# Nanobody mutants against an Enterococcus AraC effector-binding domain

The target is an AraC effector-binding domain-containing protein from Enterococcus.

Target sequence: MNYKIEKKEAFGVIGYTQEITKIEKNENFYEISQFWSNLTEHNMNQLMSVADGTVQGILGVSNSNKNQQDSFNYMIGTNAQPQEINKEPWVHIQFPKSDWAVFECIGAISAGVTAIDETQPFEPNNLMKLKLQKSALWSDDSVAENTELSRVECYPLGDMEAKDYRCELWIPIKK

Starting nanobody, numbered sequentially: QVQLQESGGGLVQAGGSLRLSCAASGNTYGLFRMGWYRQAPGKEREFVAAIGFFGLLTYADSVKGRFTISRDNAKNTVYLQMNSLKPEDTAVYYCASSSREYWGQGTQVTVSS

All structures and binding effects here are predicted by computer, and none has been measured.

## CDR1 and the target's Leu39–Met48 stretch

Mutant 1 combines Phe32Leu and Phe54Gly. Binder Phe32 rests on target Trp36, Leu39, Met44 and Met160, and Phe54 on target Ser33, Asn125, Met128 and Tyr155. Predicted affinity decreases sharply, and no reliable pose emerges. Losing both rings may leave too little hydrophobic contact.

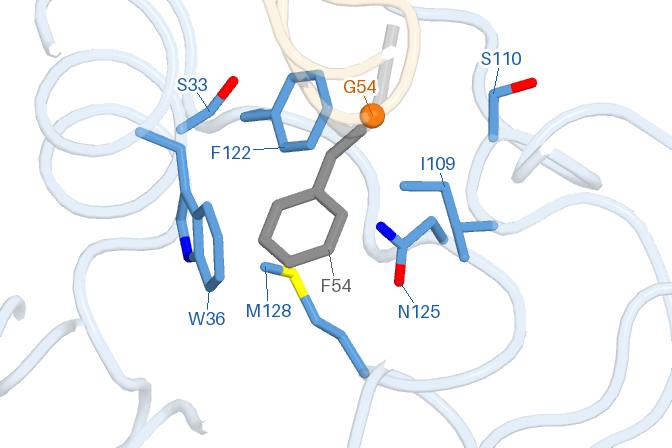
Phe54Gly near target Ser33, Asn125 and Met128, with the old side chain gray, the new one orange and target residues blue. Dashes in these pictures mark polar contacts in a single prediction; a bond that most other predictions lack is treated as absent in the text.

Mutant 2 pairs Phe32Leu, again made from the starting design, with Leu31Phe, at a position lacking steady contact. Predicted affinity increases, making this the running best. Phe31 reaches target Met44, Ile58 and Met160, while Leu32 lies against target Leu39, Thr40, Glu41 and Met44. Binder Tyr29 trades its hydrogen bonds to the Ile58 and Tyr155 backbones for contact with Glu41. The new ring probably takes over the hydrophobic role of Phe32.

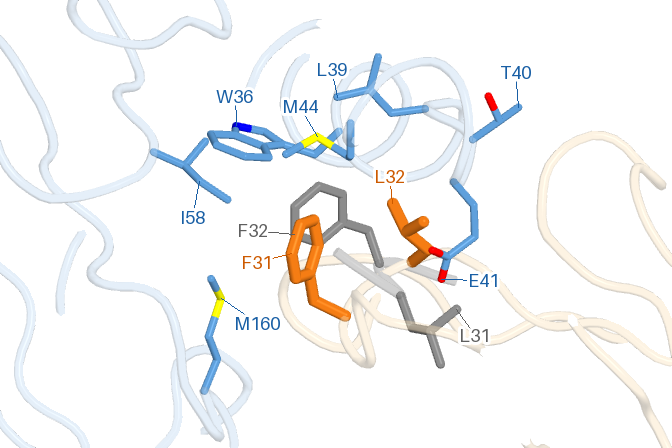
Phe32Leu and Leu31Phe with target Leu39, Met44, Ile58 and Met160.

Mutant 3 carries Tyr29Phe, Leu32Gly and Ser98Arg. Binder Tyr29 now lies on target Glu41, Met44 and Met48 and hydrogen-bonds to Asn45. Leu32 covers target Leu39–Glu41 and Met44, and Ser98 bonds to the target backbone at Ser37 and Leu39. A large decrease in predicted affinity follows, with no dependable pose. Lost hydroxyls, lost leucine packing or arginine's bulk could each contribute.

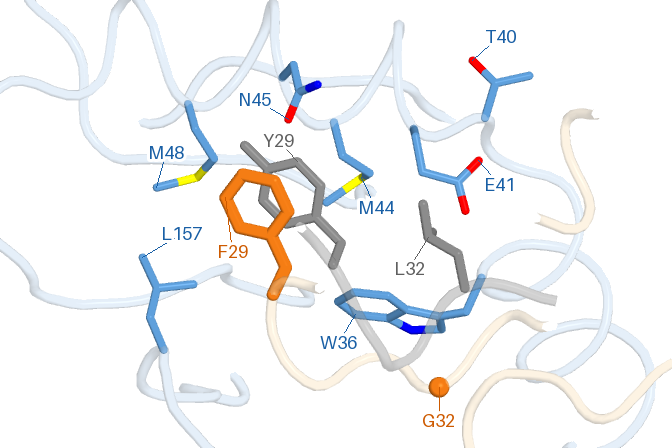
Tyr29Phe and Leu32Gly near target Glu41, Met44 and Asn45.

In mutant 4, Tyr29Leu replaces the same tyrosine, and Gly52His replaces a glycine that grazes target Ser37. Predicted affinity decreases steeply and the binding mode is uncertain. Leucine lacks tyrosine's reach and hydroxyl, and histidine may crowd the loop.

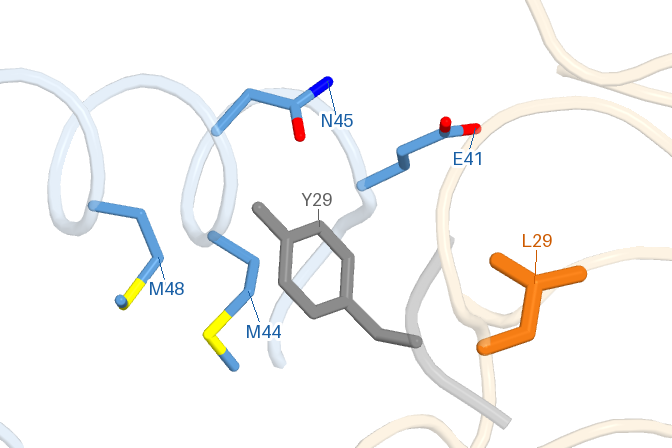
Tyr29Leu beside target Glu41, Met44, Asn45 and Met48.

## The rim near target Tyr30, Asn38 and Ile116

Mutant 5 introduces Leu57Met, Tyr59Phe and Ser99Pro. Binder Leu57 contacts target Ile116, Tyr59 brushes it, and Ser99 hydrogen-bonds to the Asn38 backbone. Predicted affinity is essentially unchanged, and mutant 2 remains the running best. Met57 keeps Ile116, Phe59 has no steady partner, and Pro99 leans on Asn38. These positions seem tolerant, even though binder Asn73 and Ser98 lose hydrogen bonds to target Asp159 and Leu39, respectively.

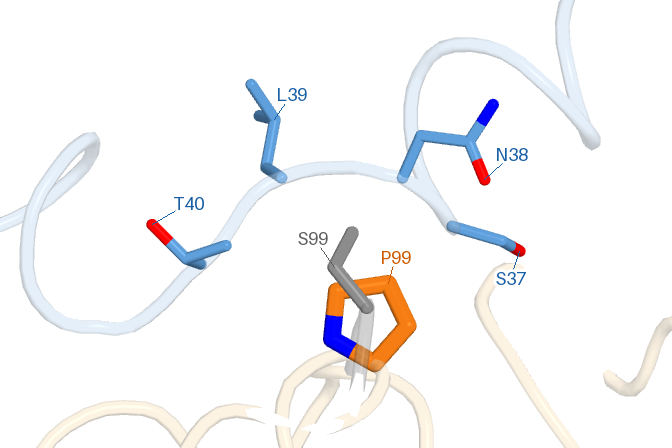
Ser99Pro alongside target Ser37 through Thr40.

Mutant 6 contains Asn27Tyr, Phe31Ser and Leu56Met. Binder Asn27 skims target Glu41, Phe31 sits on Met44, Ile58 and Met160, and Leu56 meets Tyr30, Ser33, Gln34 and Phe122. Here predicted affinity decreases greatly. Tyr27 rests on Glu41 and Met56 keeps all but Phe122, whereas Ser31 hardly reaches Met160. Uncovering the hydrophobic patch under Phe31 is the likeliest cause.

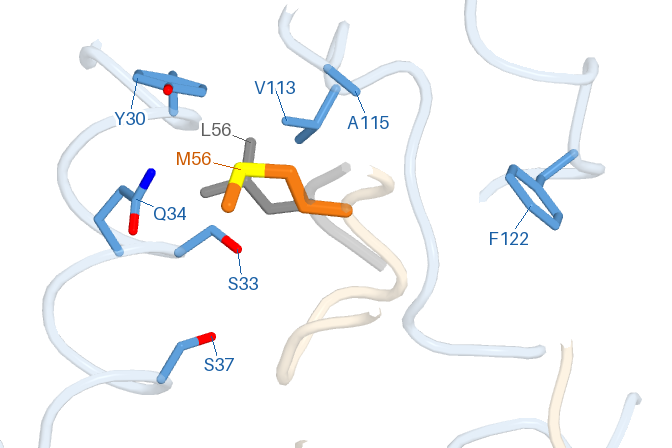
Leu56Met with target Tyr30, Ser33, Gln34 and Phe122.

## CDR2 and the surface around target Ile109

Mutant 7 joins Leu32Ile and Phe54Trp. Leu32 spans target Leu39–Glu41 and Met44, while Phe54 contacts target Ser33, Ile109, Asn125, Met128 and Tyr155. Predicted affinity decreases substantially. Ile32 retains only Glu41. Trp54 reaches the target's Phe29, Ile32 and Phe122 but leaves Asn125 and Tyr155, and binder Phe53 loses Met160. The altered shapes may displace both loops.

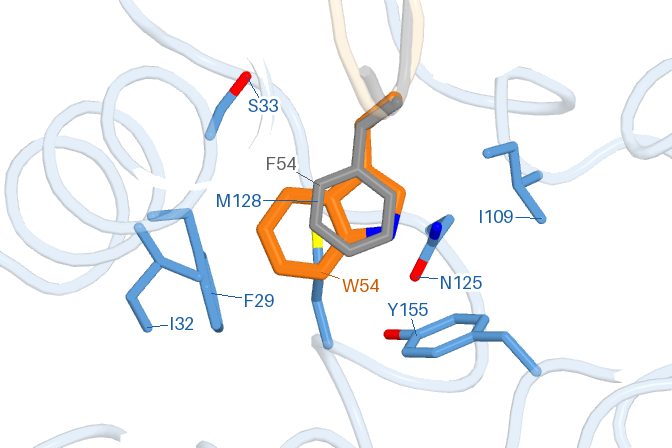
Phe54Trp among target Phe29, Ile32, Ile109 and Met128.

Mutant 8 brings together Thr28Arg, Tyr29Gln and Phe53Leu. The backbones of binder Thr28 and Tyr29 bond to target Glu41, and Phe53 nestles against Trp36, Ile109 and Met160. The result is a large decrease in predicted affinity, without a trustworthy pose. Removing aromatic anchors from both loops plausibly explains it.

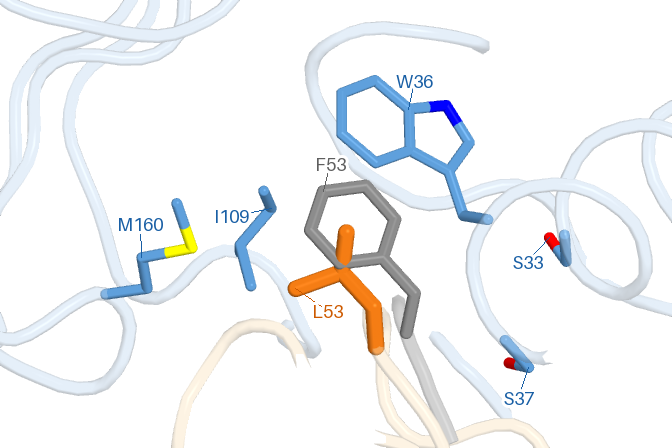
Phe53Leu near target Trp36, Ile109 and Met160.

Mutant 9 has Arg33Leu, Phe54Asp and Tyr59Thr. Binder Arg33 lies against target Ser37, Phe54 against the Ile109–Met128 surface, and Tyr59 lightly against Ile116. Predicted affinity decreases heavily, and the complex cannot be placed with confidence. Burying aspartate's charge among nonpolar residues may be costly, though the other mutations could share responsibility.

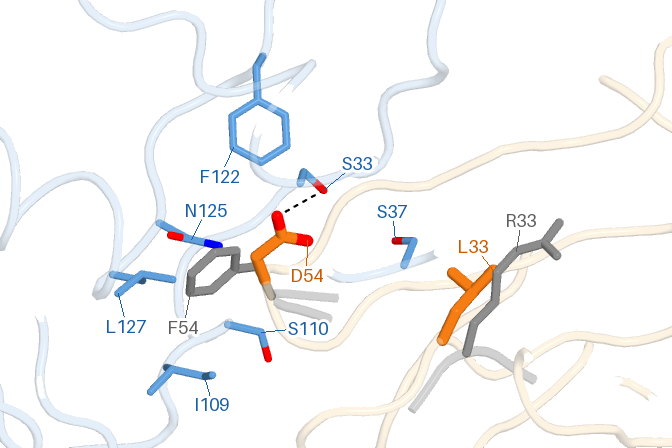
Phe54Asp and Arg33Leu near target Ser33, Ser37 and Ile109.

Mutant 10 comprises Tyr29Asn, Phe53Tyr and Phe54Thr, altering the rings that contact target Met44, Trp36 and Met128, respectively. Predicted affinity decreases by a wide margin, with no settled pose. Each mutation adds polarity at a largely hydrophobic contact, which may be unfavorable.

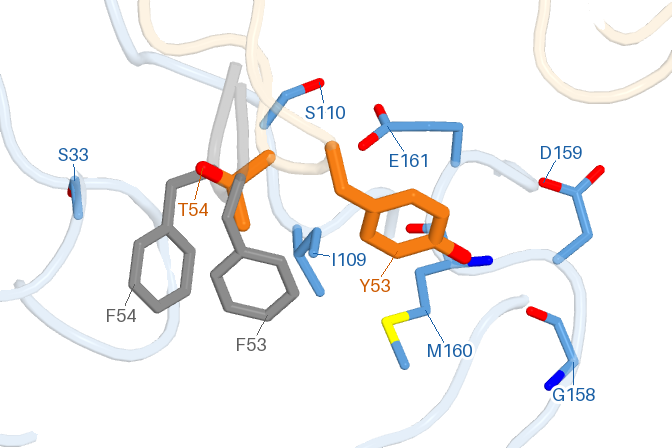
Phe54Thr and Phe53Tyr, overlaid on the earlier design's pose, near target Ile109 and Met160.

Mutant 11 combines Thr28Lys, Phe54Gly and Arg100Glu. Thr28 bonds through its backbone to target Glu41, Phe54 lies on Ile109 and Met128, and Arg100 has no steady partner. Predicted affinity increases, and all three mutations enter the running best. Lys28 keeps its bond, Glu100 stays unengaged, and Gly54 just grazes target Ile109, Ser110, Val113 and Glu161. Binder Phe53 gains target Ser33 and Tyr155, and Arg33 forms a backbone-to-backbone hydrogen bond with Ser37. Glycine may let Phe53 settle closer. Unlike in mutant 1, Phe31 is present, which could explain the different outcomes.

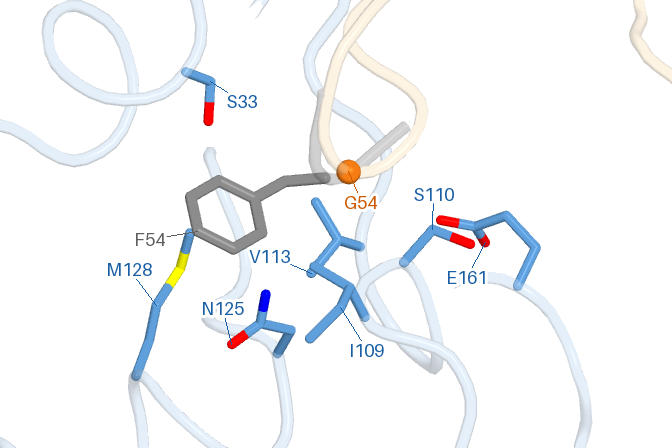
Phe54Gly near target Ile109, Ser110, Val113 and Glu161.

Mutant 12 applies Lys28Thr, Phe31Leu and Gly54Phe. Lys28 bonds to target Glu41, Phe31 covers Trp36, Met44, Ile58 and Met160, and Gly54 skims Ile109. Predicted affinity decreases markedly. Thr28 scarcely meets Glu41, and Leu31 has no steady contact. Phe54 engages target Phe29, Ser33, Trp36, Ile109 and Tyr155, but Phe53 and Arg33 lose their recent gains. The ring at 54 apparently cannot compensate for these losses.

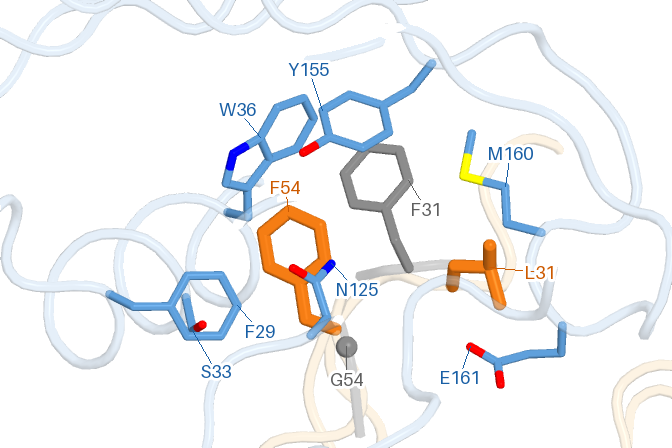
Gly54Phe and Phe31Leu with target Phe29, Trp36, Tyr155 and Met160.

## The outer contacts of CDR2 and CDR3

Mutant 13 carries Gly52Ser, Leu57Gln and Ser98Gly. Binder Gly52 brushes target Ser37, Leu57 brushes Ala115 and Ile116, and Ser98 rests on Thr40. A steep decrease in predicted affinity results, with no credible pose. These modest contacts do not readily explain it, although position 52 may lack room for a side chain.

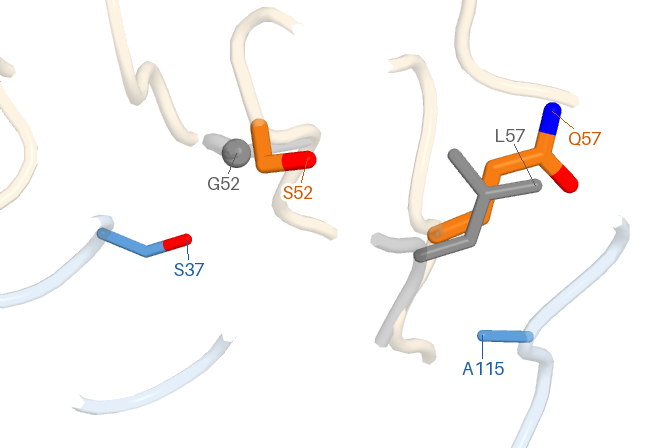
Leu57Gln and Gly52Ser, overlaid on the earlier design's pose, near target Ser37 and Ala115.

Mutant 14 introduces Met34Arg, Thr58Glu and Ser99Lys. Binder Met34 has no steady contact, Thr58 grazes target Ile116, and Ser99 bonds to the Asn38 backbone. Predicted affinity increases, so this becomes the running best. Arg34 and Glu58 make no steady contact, while Lys99 lies along target Asn38 and Thr40. Binder Ser98 gains a hydrogen bond to the Asn38 backbone, and Asn27 settles on Glu41. A closer CDR3 fit may contribute, but no single mutation can be credited.

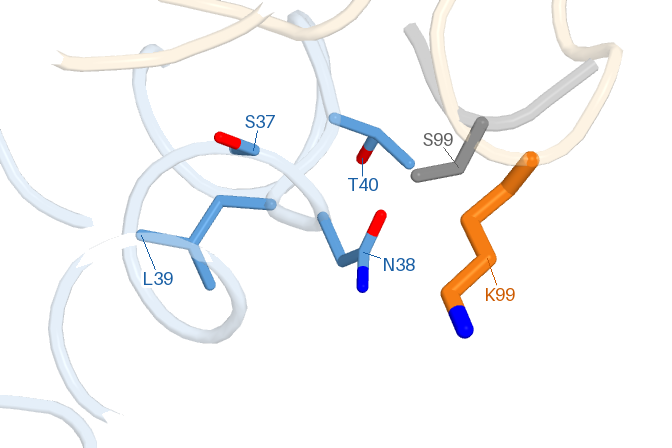
Ser99Lys beside target Asn38 and Thr40.

Mutant 15 contains Gly54Pro, Leu56Phe and Leu57Met. Gly54 skims target Ile109 and Ser110, Leu56 contacts Tyr30, Ser33 and Gln34, and Leu57 has no steady partner. Predicted affinity decreases. Pro54 rests on Ile109 and makes a backbone hydrogen bond with Ser110, but Phe56 keeps only Tyr30, Met57 remains unengaged, and Phe53 loses its packing against target Ser33 and Ser37. A stiffer, bulkier loop may fit less closely.

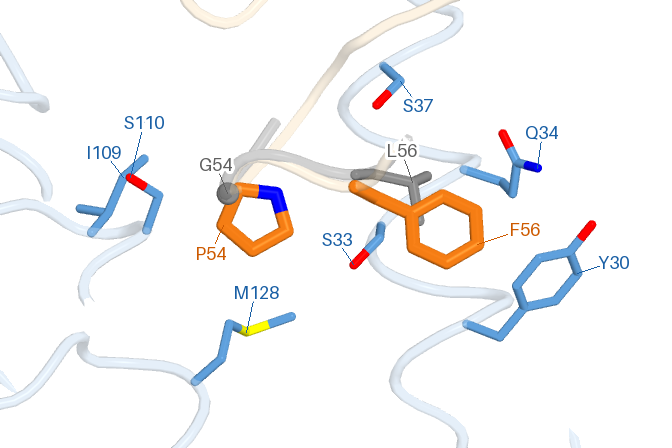
Leu56Phe and Gly54Pro near target Tyr30, Ser33, Ile109 and Ser110.

## The interface as a whole

Mutant 14 is the best design overall, with a confidently modelled interface and a large increase in predicted affinity over the start. It carries Thr28Lys, Leu31Phe, Phe32Leu, Met34Arg, Phe54Gly, Thr58Glu, Ser99Lys and Arg100Glu.

Final sequence: QVQLQESGGGLVQAGGSLRLSCAASGNKYGFLRRGWYRQAPGKEREFVAAIGFGGLLEYADSVKGRFTISRDNAKNTVYLQMNSLKPEDTAVYYCASSKEEYWGQGTQVTVSS

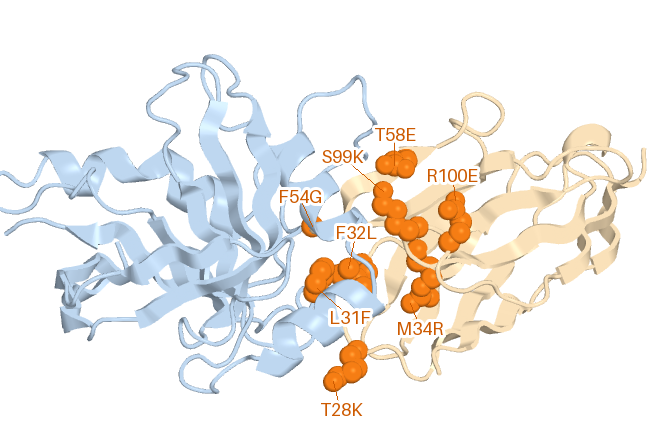
The final complex, with the target pale blue, the binder pale orange and side chains differing from the start as orange spheres.

The predictions favor three aromatic anchors on the binder. Tyr29 lies on target Met44 and Met48 and bonds to Asn45. Phe31 covers Trp36, Met44, Ile58 and Met160, and Phe53 spans Ser33, Trp36, Ile109, Tyr155 and Met160. Leucines suit position 32, against target Leu39–Glu41, and position 56, against Tyr30, Ser33 and Gln34. Hydrogen bonds complete the fit: the binder backbone at 28 and 29 engages target Glu41, while Arg33, Ser98 and Glu101 engage the target backbone between Ser37 and His42. Lysine is accommodated at 28 and 99.

Since mutations came in groups, individual preferences remain inferences. The predictions favor glycine at 52 and, with Phe31 present, at 54. They disfavor replacing Tyr29, Phe53 or Ser98, shrinking Phe31, and putting tryptophan, proline or polar side chains at 54.